The target is a DUF5753 domain-containing protein from Kibdelosporangium aridum.

Target sequence: MRQQQRLFDKPRIKLHALIHESILQREIGQEQIFRLIELADLRNVTIQVVPQSTKMPPGLSGSAVILSFDDADEPDVAFTDTLVELVEIQEKRRVGIVRNTLRRLEATALSPQATVSLLKETT

Starting nanobody, numbered sequentially: QVQLQESGGGLVQAGGSLRVSCAASGRTSSVSAYAWFRQAPGKEREFLAAMLGRSPPIYGDSVRGRFTISRDYAKNSVDLQLDGLRPEDTAVYYCAASGNILFFLLENGYDYWGQGTQVTVSS

Modelled complex:
């Protein structure tokens, strides 16, 4: 059953998502929580929850995603507000700002494993 | 709501080419990703390609190099060019759309589906 919901055998794209904990409590439904758990099981995906006590920097509305491509000629793309509203960022300098912000937030983020545990408790 | 309508299927000889199109209507501004899937009789649905905003297209492993997804702004459609067709490419081809960029890697992350268009490749 779950094997057929994965789209790739050899992923050419990596997805790294940081999600502020407050979004899990107020802005998404149980079906989306289940989808996040499934998504976190993919080898090319990293999902980390940032604790509610963490202050999000200006311009980040609680979630962010960086997509990275296997081809060195394909630049990274950033998305913010990905669980509520899509804001796509392709301009290289702005993507760099989002990426650096995410790296700093990783210091306070739950590990991927702890994130999955939290998501399962939320259901 | 988003409605999707595929067109362009038909009968083609092996080695031939075909272009299938997906016209989207309704609240298309809420769509984060468009994808093409196919399903042959007795087989599970297979991911072919996805477009995520203005990001580079993403392709399934079995069709890499032979199929090309693109946006046709004049026709307001998402097209899939099928080149080098083989009898095993015979299937119903489905357009799908997701309102959440995070979930484009999951088949169950696509909430909107067209009715499909039949592609038949003769030997």
């Amino acid at each position: 059953m779950r094997q057929q919901q994965r789209l790739f055998d050899k992923p050419r794209i990596k997805l790294h998502a940081l999600i502020h904990e407050s979004i899990l409590q107020r802005e998404i439904g149980q079906e989306q929580i289940f989808r996040l758990i499934e998504l976190a099981d993919l080898r090319n995906v990293t999902i980390q929850v940032v604790p509610q006590s963490t202050k999000m920097p200006p311009g980040l509305s609680g979630s962010a995603v960086i997509l990275s491509f296997d081809d060195a000629d394909e630049p990274d793309v950033a998305f913010t507000d990905t669980l509520v509203e899509l804001v796509e960022i392709q301009e290289k300098r702005r993507v760099g700002i989002v990426r650096n912000t995410l790296r700093r937030l990783e210091a306070t983020a739950l590990s991927p494993q702890a994130t999955v545990s939290l998501l399962k408790e939320t259901t | 709501q988003v409605q999707l309508q595929e067109s362009g299927g038909g009968l083609v000889q092996a080695g031939g080419s075909l272009r299938v199109s997906c016209a989207a209507s309704g609240r298309t501004s809420s769509v984060s990703a468009y994808a093409w899937f196919r399903q042959a009789p007795g087989k599970e649905r297979e991911f072919l390609a996805a477009m995520l905003g203005r990001s580079p297209p993403i392709y399934g492993d079995s069709v890499r190099g032979r199929f090309t997804i693109s946006r046709d702004y004049a026709k307001n459609s998402v097209d899939l060019q099928l080149d080098g067709l083989r009898p095993e490419d015979t299937a119903v081809y489905y357009c799908a759309a997701s309102g959440n960029i995070l979930f484009f890697l999951l088949e169950n992350g696509y909430d909107y589906w067209g009715q499909g268009t039949q592609v038949t490749v003769s030997s």

All structures and binding outcomes described here are computational predictions, not experimental measurements.

The first variant carries Leu52→Tyr in CDR2, where the leucine only grazes target Leu67, Phe79 and Glu88. In silico, its affinity declines relative to the starting design, and the substitution is dropped. Tyrosine rests against target Leu67, Phe69 and Phe79, so the added contact does not explain the loss.

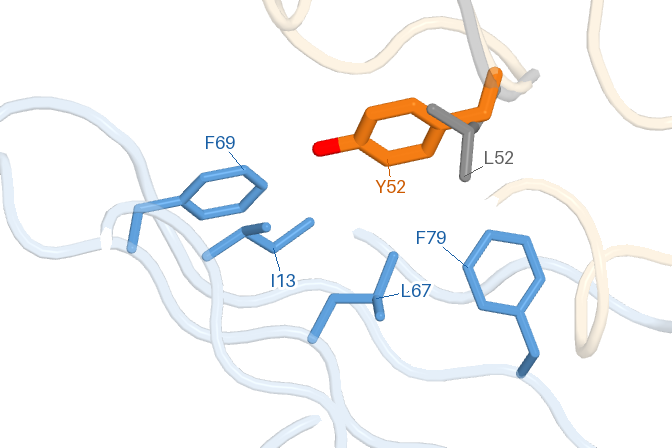
Leu52→Tyr near target Ile13, Leu67, Phe69 and Phe79, with the old side chain gray, the new one orange and target residues blue. Only one of the repeated predictions is pictured each time, with dashes for its possible hydrogen bonds; the text goes by what most predictions agree on, which may be fewer bonds.

The next variant combines Ile58→Val in CDR2 with Phe103→Met and Leu105→Met in CDR3. Ile58 contacts target Phe8 and Ile13; Phe103 lies against target Gln32, Arg35, Leu36 and Leu39; and Leu105 meets target Phe8, Leu15, Leu39 and Leu42. Predicted binding is diminished, and the starting design stays. Met105 adds target Ile13 and Val45, but Val58 only brushes Ile13, and Met103 keeps just Arg35 and Leu36. Reduced packing may be responsible, though the substitutions cannot be separated here.

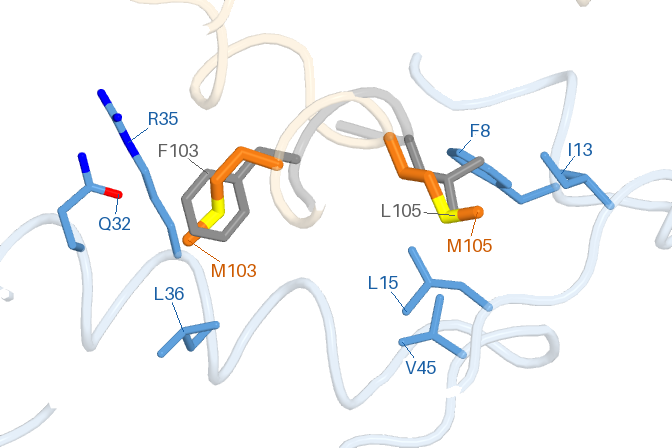
Leu105→Met and Phe103→Met with target Phe8, Ile13, Leu15, Gln32, Arg35, Leu36 and Val45.

Asn100→Ser shortens a CDR3 side chain that hydrogen-bonds to the backbone of target Thr82. The binder is predicted to bind about as tightly, and the substitution is not kept. Serine makes no lasting contact, while binder Leu52 and Ile101 gain packing against target Leu67 and Val65, respectively. The hydrogen bond seems dispensable or readily compensated.

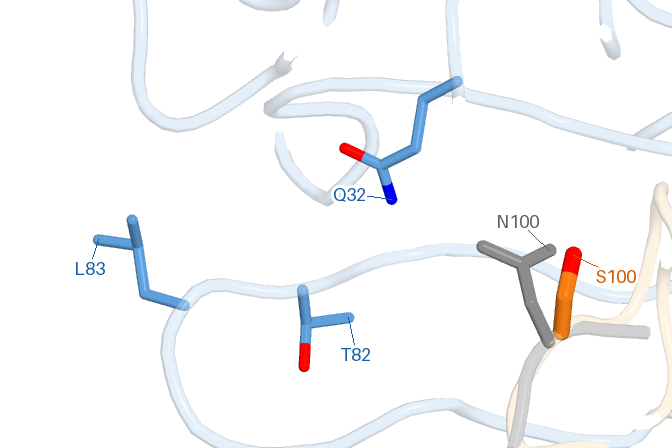
Asn100→Ser with target Gln32, Thr82 and Leu83.

Ser32→Gln alters a CDR1 residue that scarcely reaches target Leu86. Once it is made, the modelled interaction is strengthened, and this becomes the best design so far. Glutamine lies against Leu86, and binder Ser55 gains a hydrogen bond to target Glu88. The longer side chain probably closes a gap beside this strand.

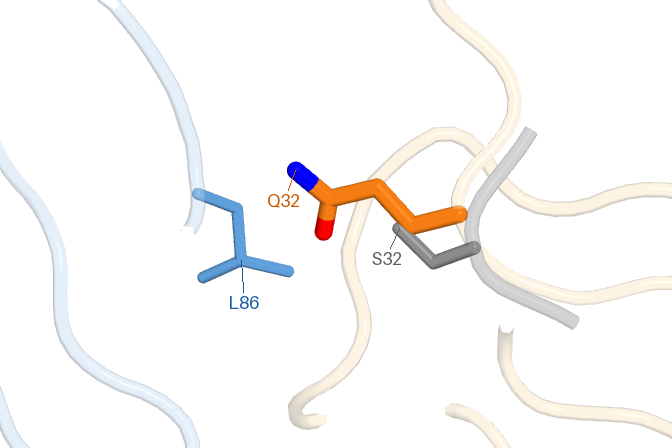
Ser32→Gln beside target Leu86.

Arg54→Thr replaces a CDR2 residue whose backbone hydrogen-bonds to target Glu88 and Gln90. The computed outcome is no real change in binding, and arginine stays. Threonine preserves the backbone bonds and adds side-chain bonds to both residues, suggesting that the main chain does most of the work here.

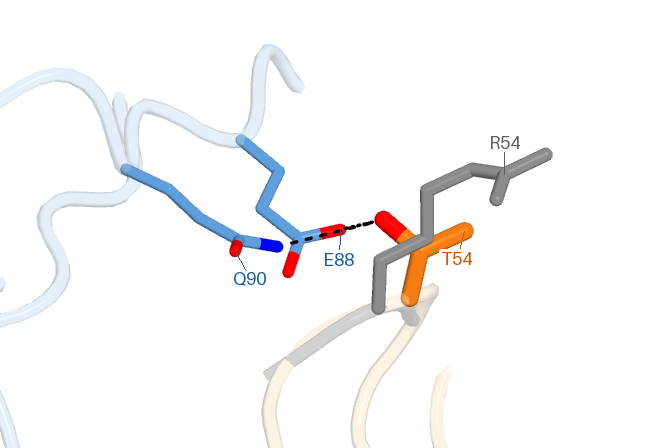
Arg54→Thr with target Glu88 and Gln90.

Phe103→Met is now made alone, removing the ring that spans target Gln32, Arg35, Leu36 and Leu39. It weakens the predicted interaction and is discarded. Methionine retains only Arg35 and Leu36, and binder Arg64 loses contact with target Arg12. A slender, flexible chain apparently covers this helical surface less well than a broad ring.

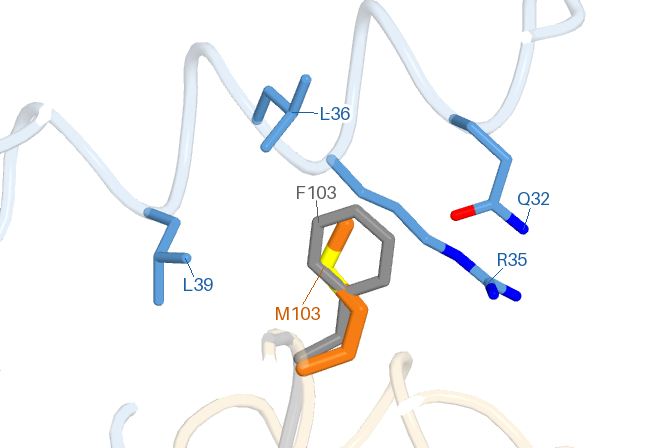
Phe103→Met with target Gln32, Arg35, Leu36 and Leu39.

Gln32→Glu introduces a negative charge where the binder's glutamine meets target Leu86. In silico, affinity is on par with the best design so far, which keeps glutamine. Glutamate still contacts Leu86, although binder Arg64 loses target Arg12. Length appears to matter more than charge at position 32.

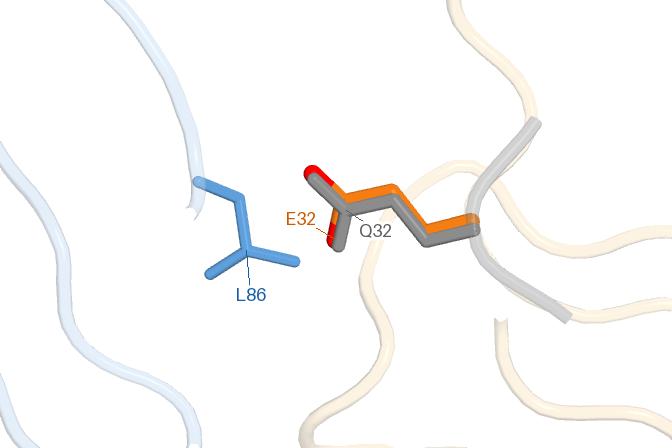
Gln32→Glu beside target Leu86.

Ile101→Thr, Leu102→Val and Asn108→Tyr are examined together in CDR3. Ile101 contacts target Phe79 and Leu86, Leu102 contacts target Val65, and Asn108 hydrogen-bonds to target Glu38 and, through its backbone, to Arg35. Predicted binding is greatly diminished, and the set is rejected. No reliable pose emerges, so the new contacts are unknown. Shrinking two hydrophobic side chains and replacing a hydrogen-bonding amide could each contribute.

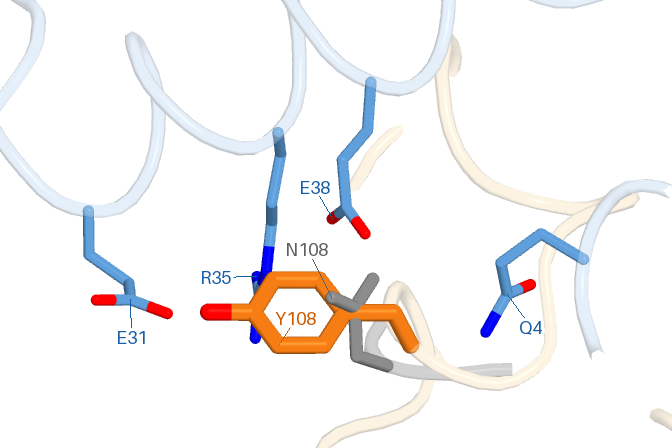
Asn108→Tyr, laid onto the earlier design's pose, with target Gln4, Glu31, Arg35 and Glu38.

Leu105→Val shortens a CDR3 residue nestled against target Phe8, Leu15 and Leu39. The binder is predicted to bind less tightly, so leucine stays. Valine touches target Leu7 and Phe8 but loses Leu15 and Leu39, probably because it cannot reach as far into this hydrophobic patch.

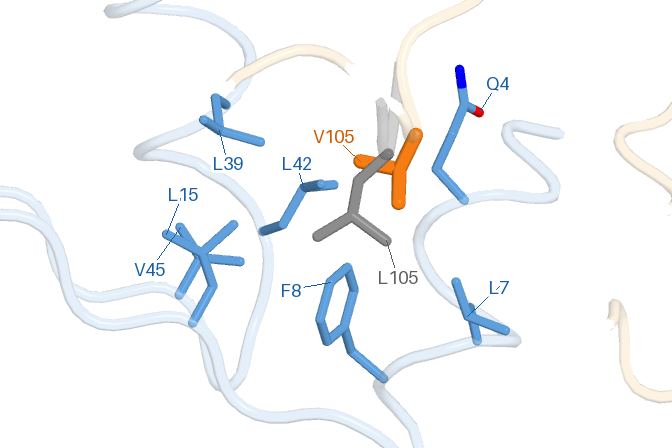
Leu105→Val with target Gln4, Leu7, Phe8, Leu15, Leu39, Leu42 and Val45.

Phe103→Val puts a small, branched side chain in place of the ring covering target Gln32, Arg35, Leu36 and Leu39. Once it is made, the modelled interaction is severely undermined, and the variant is discarded. Only the Arg35 contact survives. Valine covers less than methionine and costs more, consistent with a need for a large hydrophobic surface.

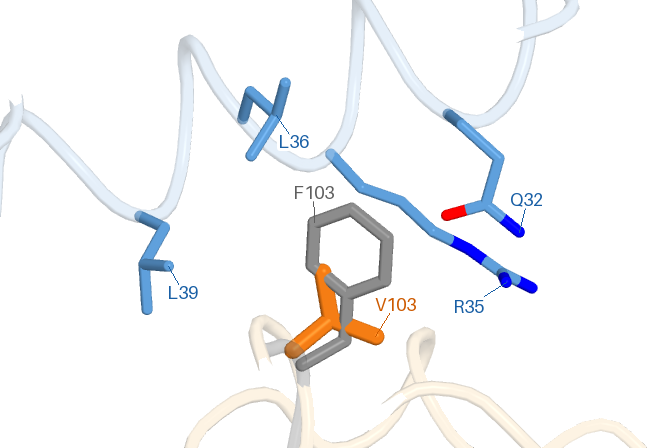
Phe103→Val with target Gln32, Arg35, Leu36 and Leu39.

Another variant joins Gly53→Asn in CDR2 with Phe103→Arg and Gly109→Asp in CDR3. The glycines lightly touch target Glu88 and Arg35, respectively, while Phe103 occupies its helical site. The computed outcome is a large loss of binding, and none is kept. The binder cannot be placed with confidence. Arginine would bring positive charge beside target Arg35 and two leucines, but replacing the glycines could also strain the loops.

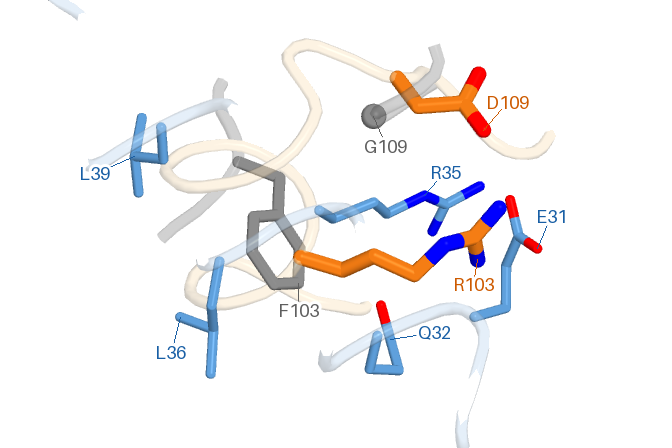
Phe103→Arg and Gly109→Asp, laid onto the earlier design's pose, with target Glu31, Gln32, Arg35, Leu36 and Leu39.

Leu102→Gln, Leu106→Asn and Asn108→Gly come together in CDR3. Leu102 contacts target Val65, Leu106 lies along target Gln4, Arg35, Glu38 and Leu39, and Asn108 bonds to Arg35 and Glu38. The combination sharply weakens the predicted interaction and is dropped. The pose is too uncertain to assign contacts. Polar amides plausibly suit the leucines' sites poorly, and glycine has no side chain to offer Glu38.

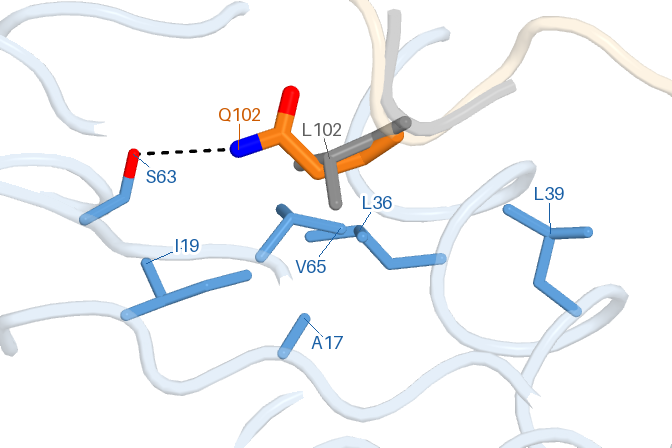
Leu102→Gln with target Ala17, Ile19, Leu36, Leu39, Ser63 and Val65.

Leu52→Ile, Ile101→Met and Phe103→Leu exchange one hydrophobic residue for another at each site. Leu52 skims target Leu67, Phe79 and Glu88, Ile101 meets target Phe79 and Leu86, and Phe103 spans target Gln32, Arg35, Leu36 and Leu39. In silico, affinity falls far below the best design so far, which stands. Ile52 settles against Phe79 and Met101 adds target Val65, but Leu103 holds only Arg35. Binder Phe47 and Leu105 also lose target Leu7 and Leu15, respectively. Given the single substitutions at 103, the missing ring is a likely contributor.

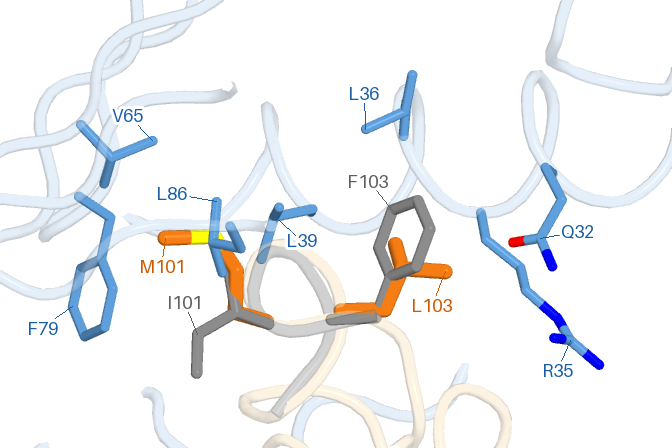
Phe103→Leu and Ile101→Met with target Gln32, Arg35, Leu36, Leu39, Val65, Phe79 and Leu86.

Ser55→Arg is examined in CDR2, where serine bonds to target Glu88 through both backbone and side chain. Predicted binding is essentially unaffected, and serine stays. Arginine keeps the backbone bond and lies against target Phe69 and Val77, and binder Ile58 gains Phe69. These gains may be offset by losing the serine hydroxyl's bond, binder Arg54's bond to target Gln90 and binder Pro56's contact with target Glu74.

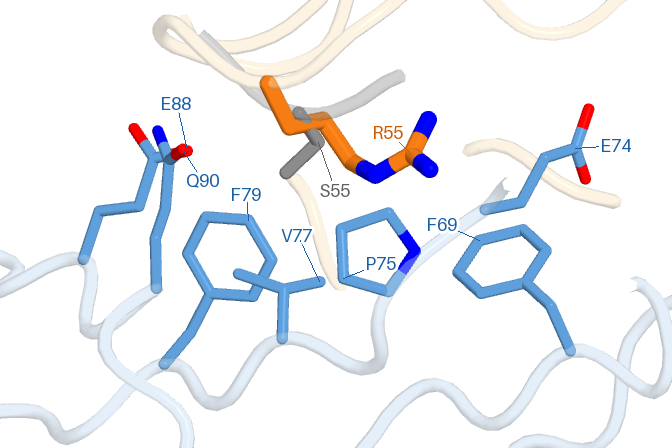
Ser55→Arg with target Phe69, Glu74, Pro75, Val77, Phe79, Glu88 and Gln90.

Pro56→Thr replaces that CDR2 proline, which rests against target Glu74. The binder is predicted to bind more tightly, making this the best design so far. Threonine contacts target Val77 and Phe79, hydrogen-bonds to Glu88 and Gln90, and adds a backbone bond to Glu88. Binder Ser55 takes over from Arg54 in bonding to Gln90, and binder Ile58 gains target Phe69. Threonine probably suits this mixed surface because it offers a methyl group, a hydroxyl and the backbone NH that proline lacks.

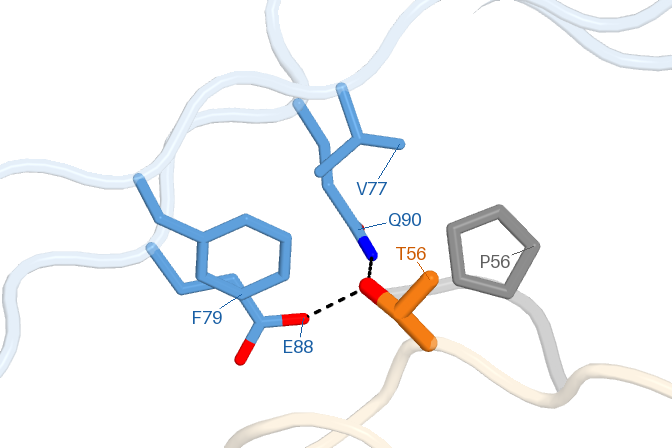
Pro56→Thr, with the old binder laid onto the new pose, beside target Val77, Phe79, Glu88 and Gln90.

Ala33→Gly in CDR1, Pro57→Lys in CDR2 and Gly99→Leu in CDR3 alter residues with no persistent target contact. Once they are made, the modelled interaction is strengthened, and all three enter the best design so far. The new residues make no lasting contact either. Binder Leu102 trades target Val65 for Leu39, and binder Ser55 loses its backbone bond to target Gln90. These shifts do not clearly explain the gain, which may reflect loop shape and cannot be credited to any one substitution.

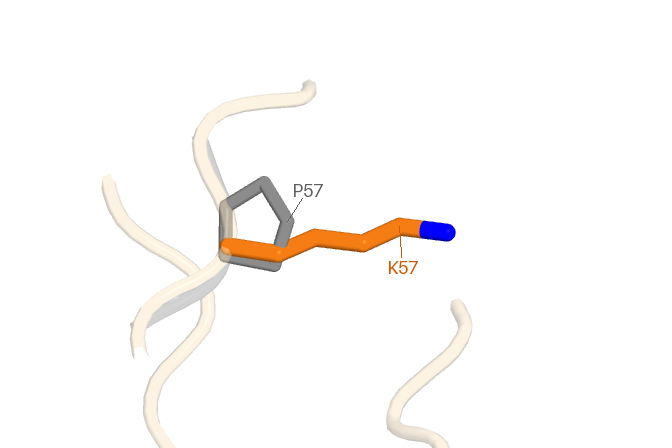
Pro57→Lys, with no target residue close enough to be drawn.

Thr56→Lys in CDR2 is combined with Phe104→Ser and Asp111→Tyr in CDR3. Thr56 contacts target Phe79 and bonds to Glu88 and Gln90, Phe104 sits against target Ile13, Leu15 and Leu67, and Asp111 forms a salt bridge with target Arg35. The computed outcome is a large loss of binding, and the set is rejected. Lys56 gains contacts, including a salt bridge with target Glu74, but lacks threonine's side-chain bonds to Glu88 and Gln90. Ser104 only brushes target Phe8, Tyr111 reduces the Arg35 bridge to a hydrogen bond, and binder Leu102 and Leu105 both lose target Leu39. The lost packing and polar contacts probably outweigh the additions.

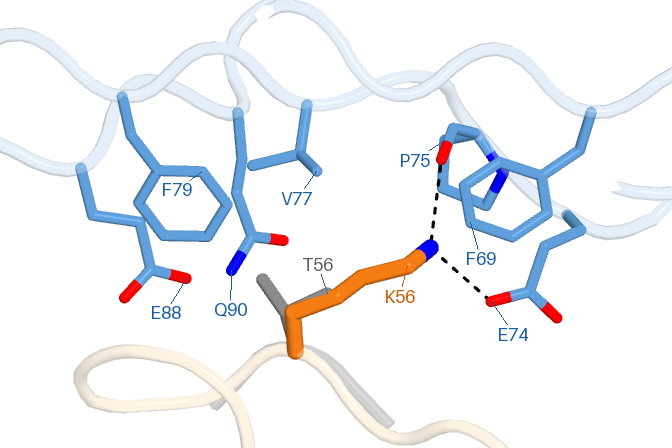
Thr56→Lys with target Phe69, Glu74, Pro75, Val77, Phe79, Glu88 and Gln90.

The best design overall carries Ser32→Gln, Ala33→Gly, Pro56→Thr, Pro57→Lys and Gly99→Leu. It is predicted to bind far better than the starting design, with a confidently modelled interface.

Final sequence: QVQLQESGGGLVQAGGSLRVSCAASGRTSSVQGYAWFRQAPGKEREFLAAMLGRSTKIYGDSVRGRFTISRDYAKNSVDLQLDGLRPEDTAVYYCAASLNILFFLLENGYDYWGQGTQVTVSS

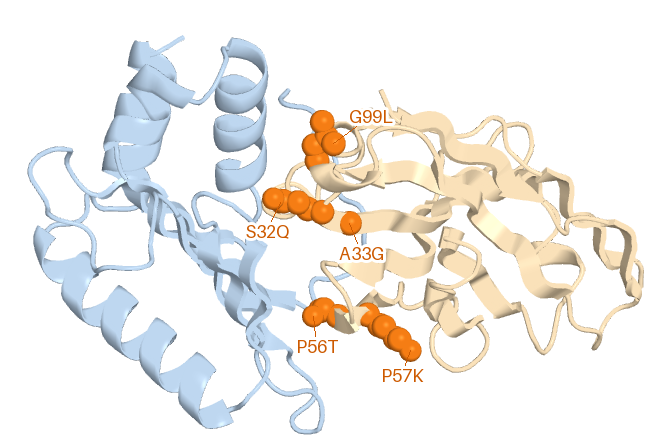
The final complex, with the target pale blue, the binder pale orange and side chains that differ from the start as orange spheres.

Against this target, the predictions favor a hydrophobic CDR3 stretch from Ile101 to Leu106. The evidence is clearest for Phe103, whose ring covers target Arg35, Leu36 and Leu39, and Leu105, which reaches target Leu15, Leu39 and Leu42. Binder Phe104 against target Ile13, Leu15 and Leu67, and binder Asn108 and Asp111 paired with target Glu38 and Arg35, also seem worth keeping, although they are changed only in combinations.

Outside CDR3, the predictions favor threonine at binder position 56, bonding to target Glu88 and Gln90 alongside Ser55, and a side chain at position 32 long enough to reach target Leu86. Binder positions 54, 55 and 100 tolerate the alternatives tried. The changes to avoid are smaller side chains at 103 or 105, tyrosine at 52 and, less certainly, polar residues within the hydrophobic stretch.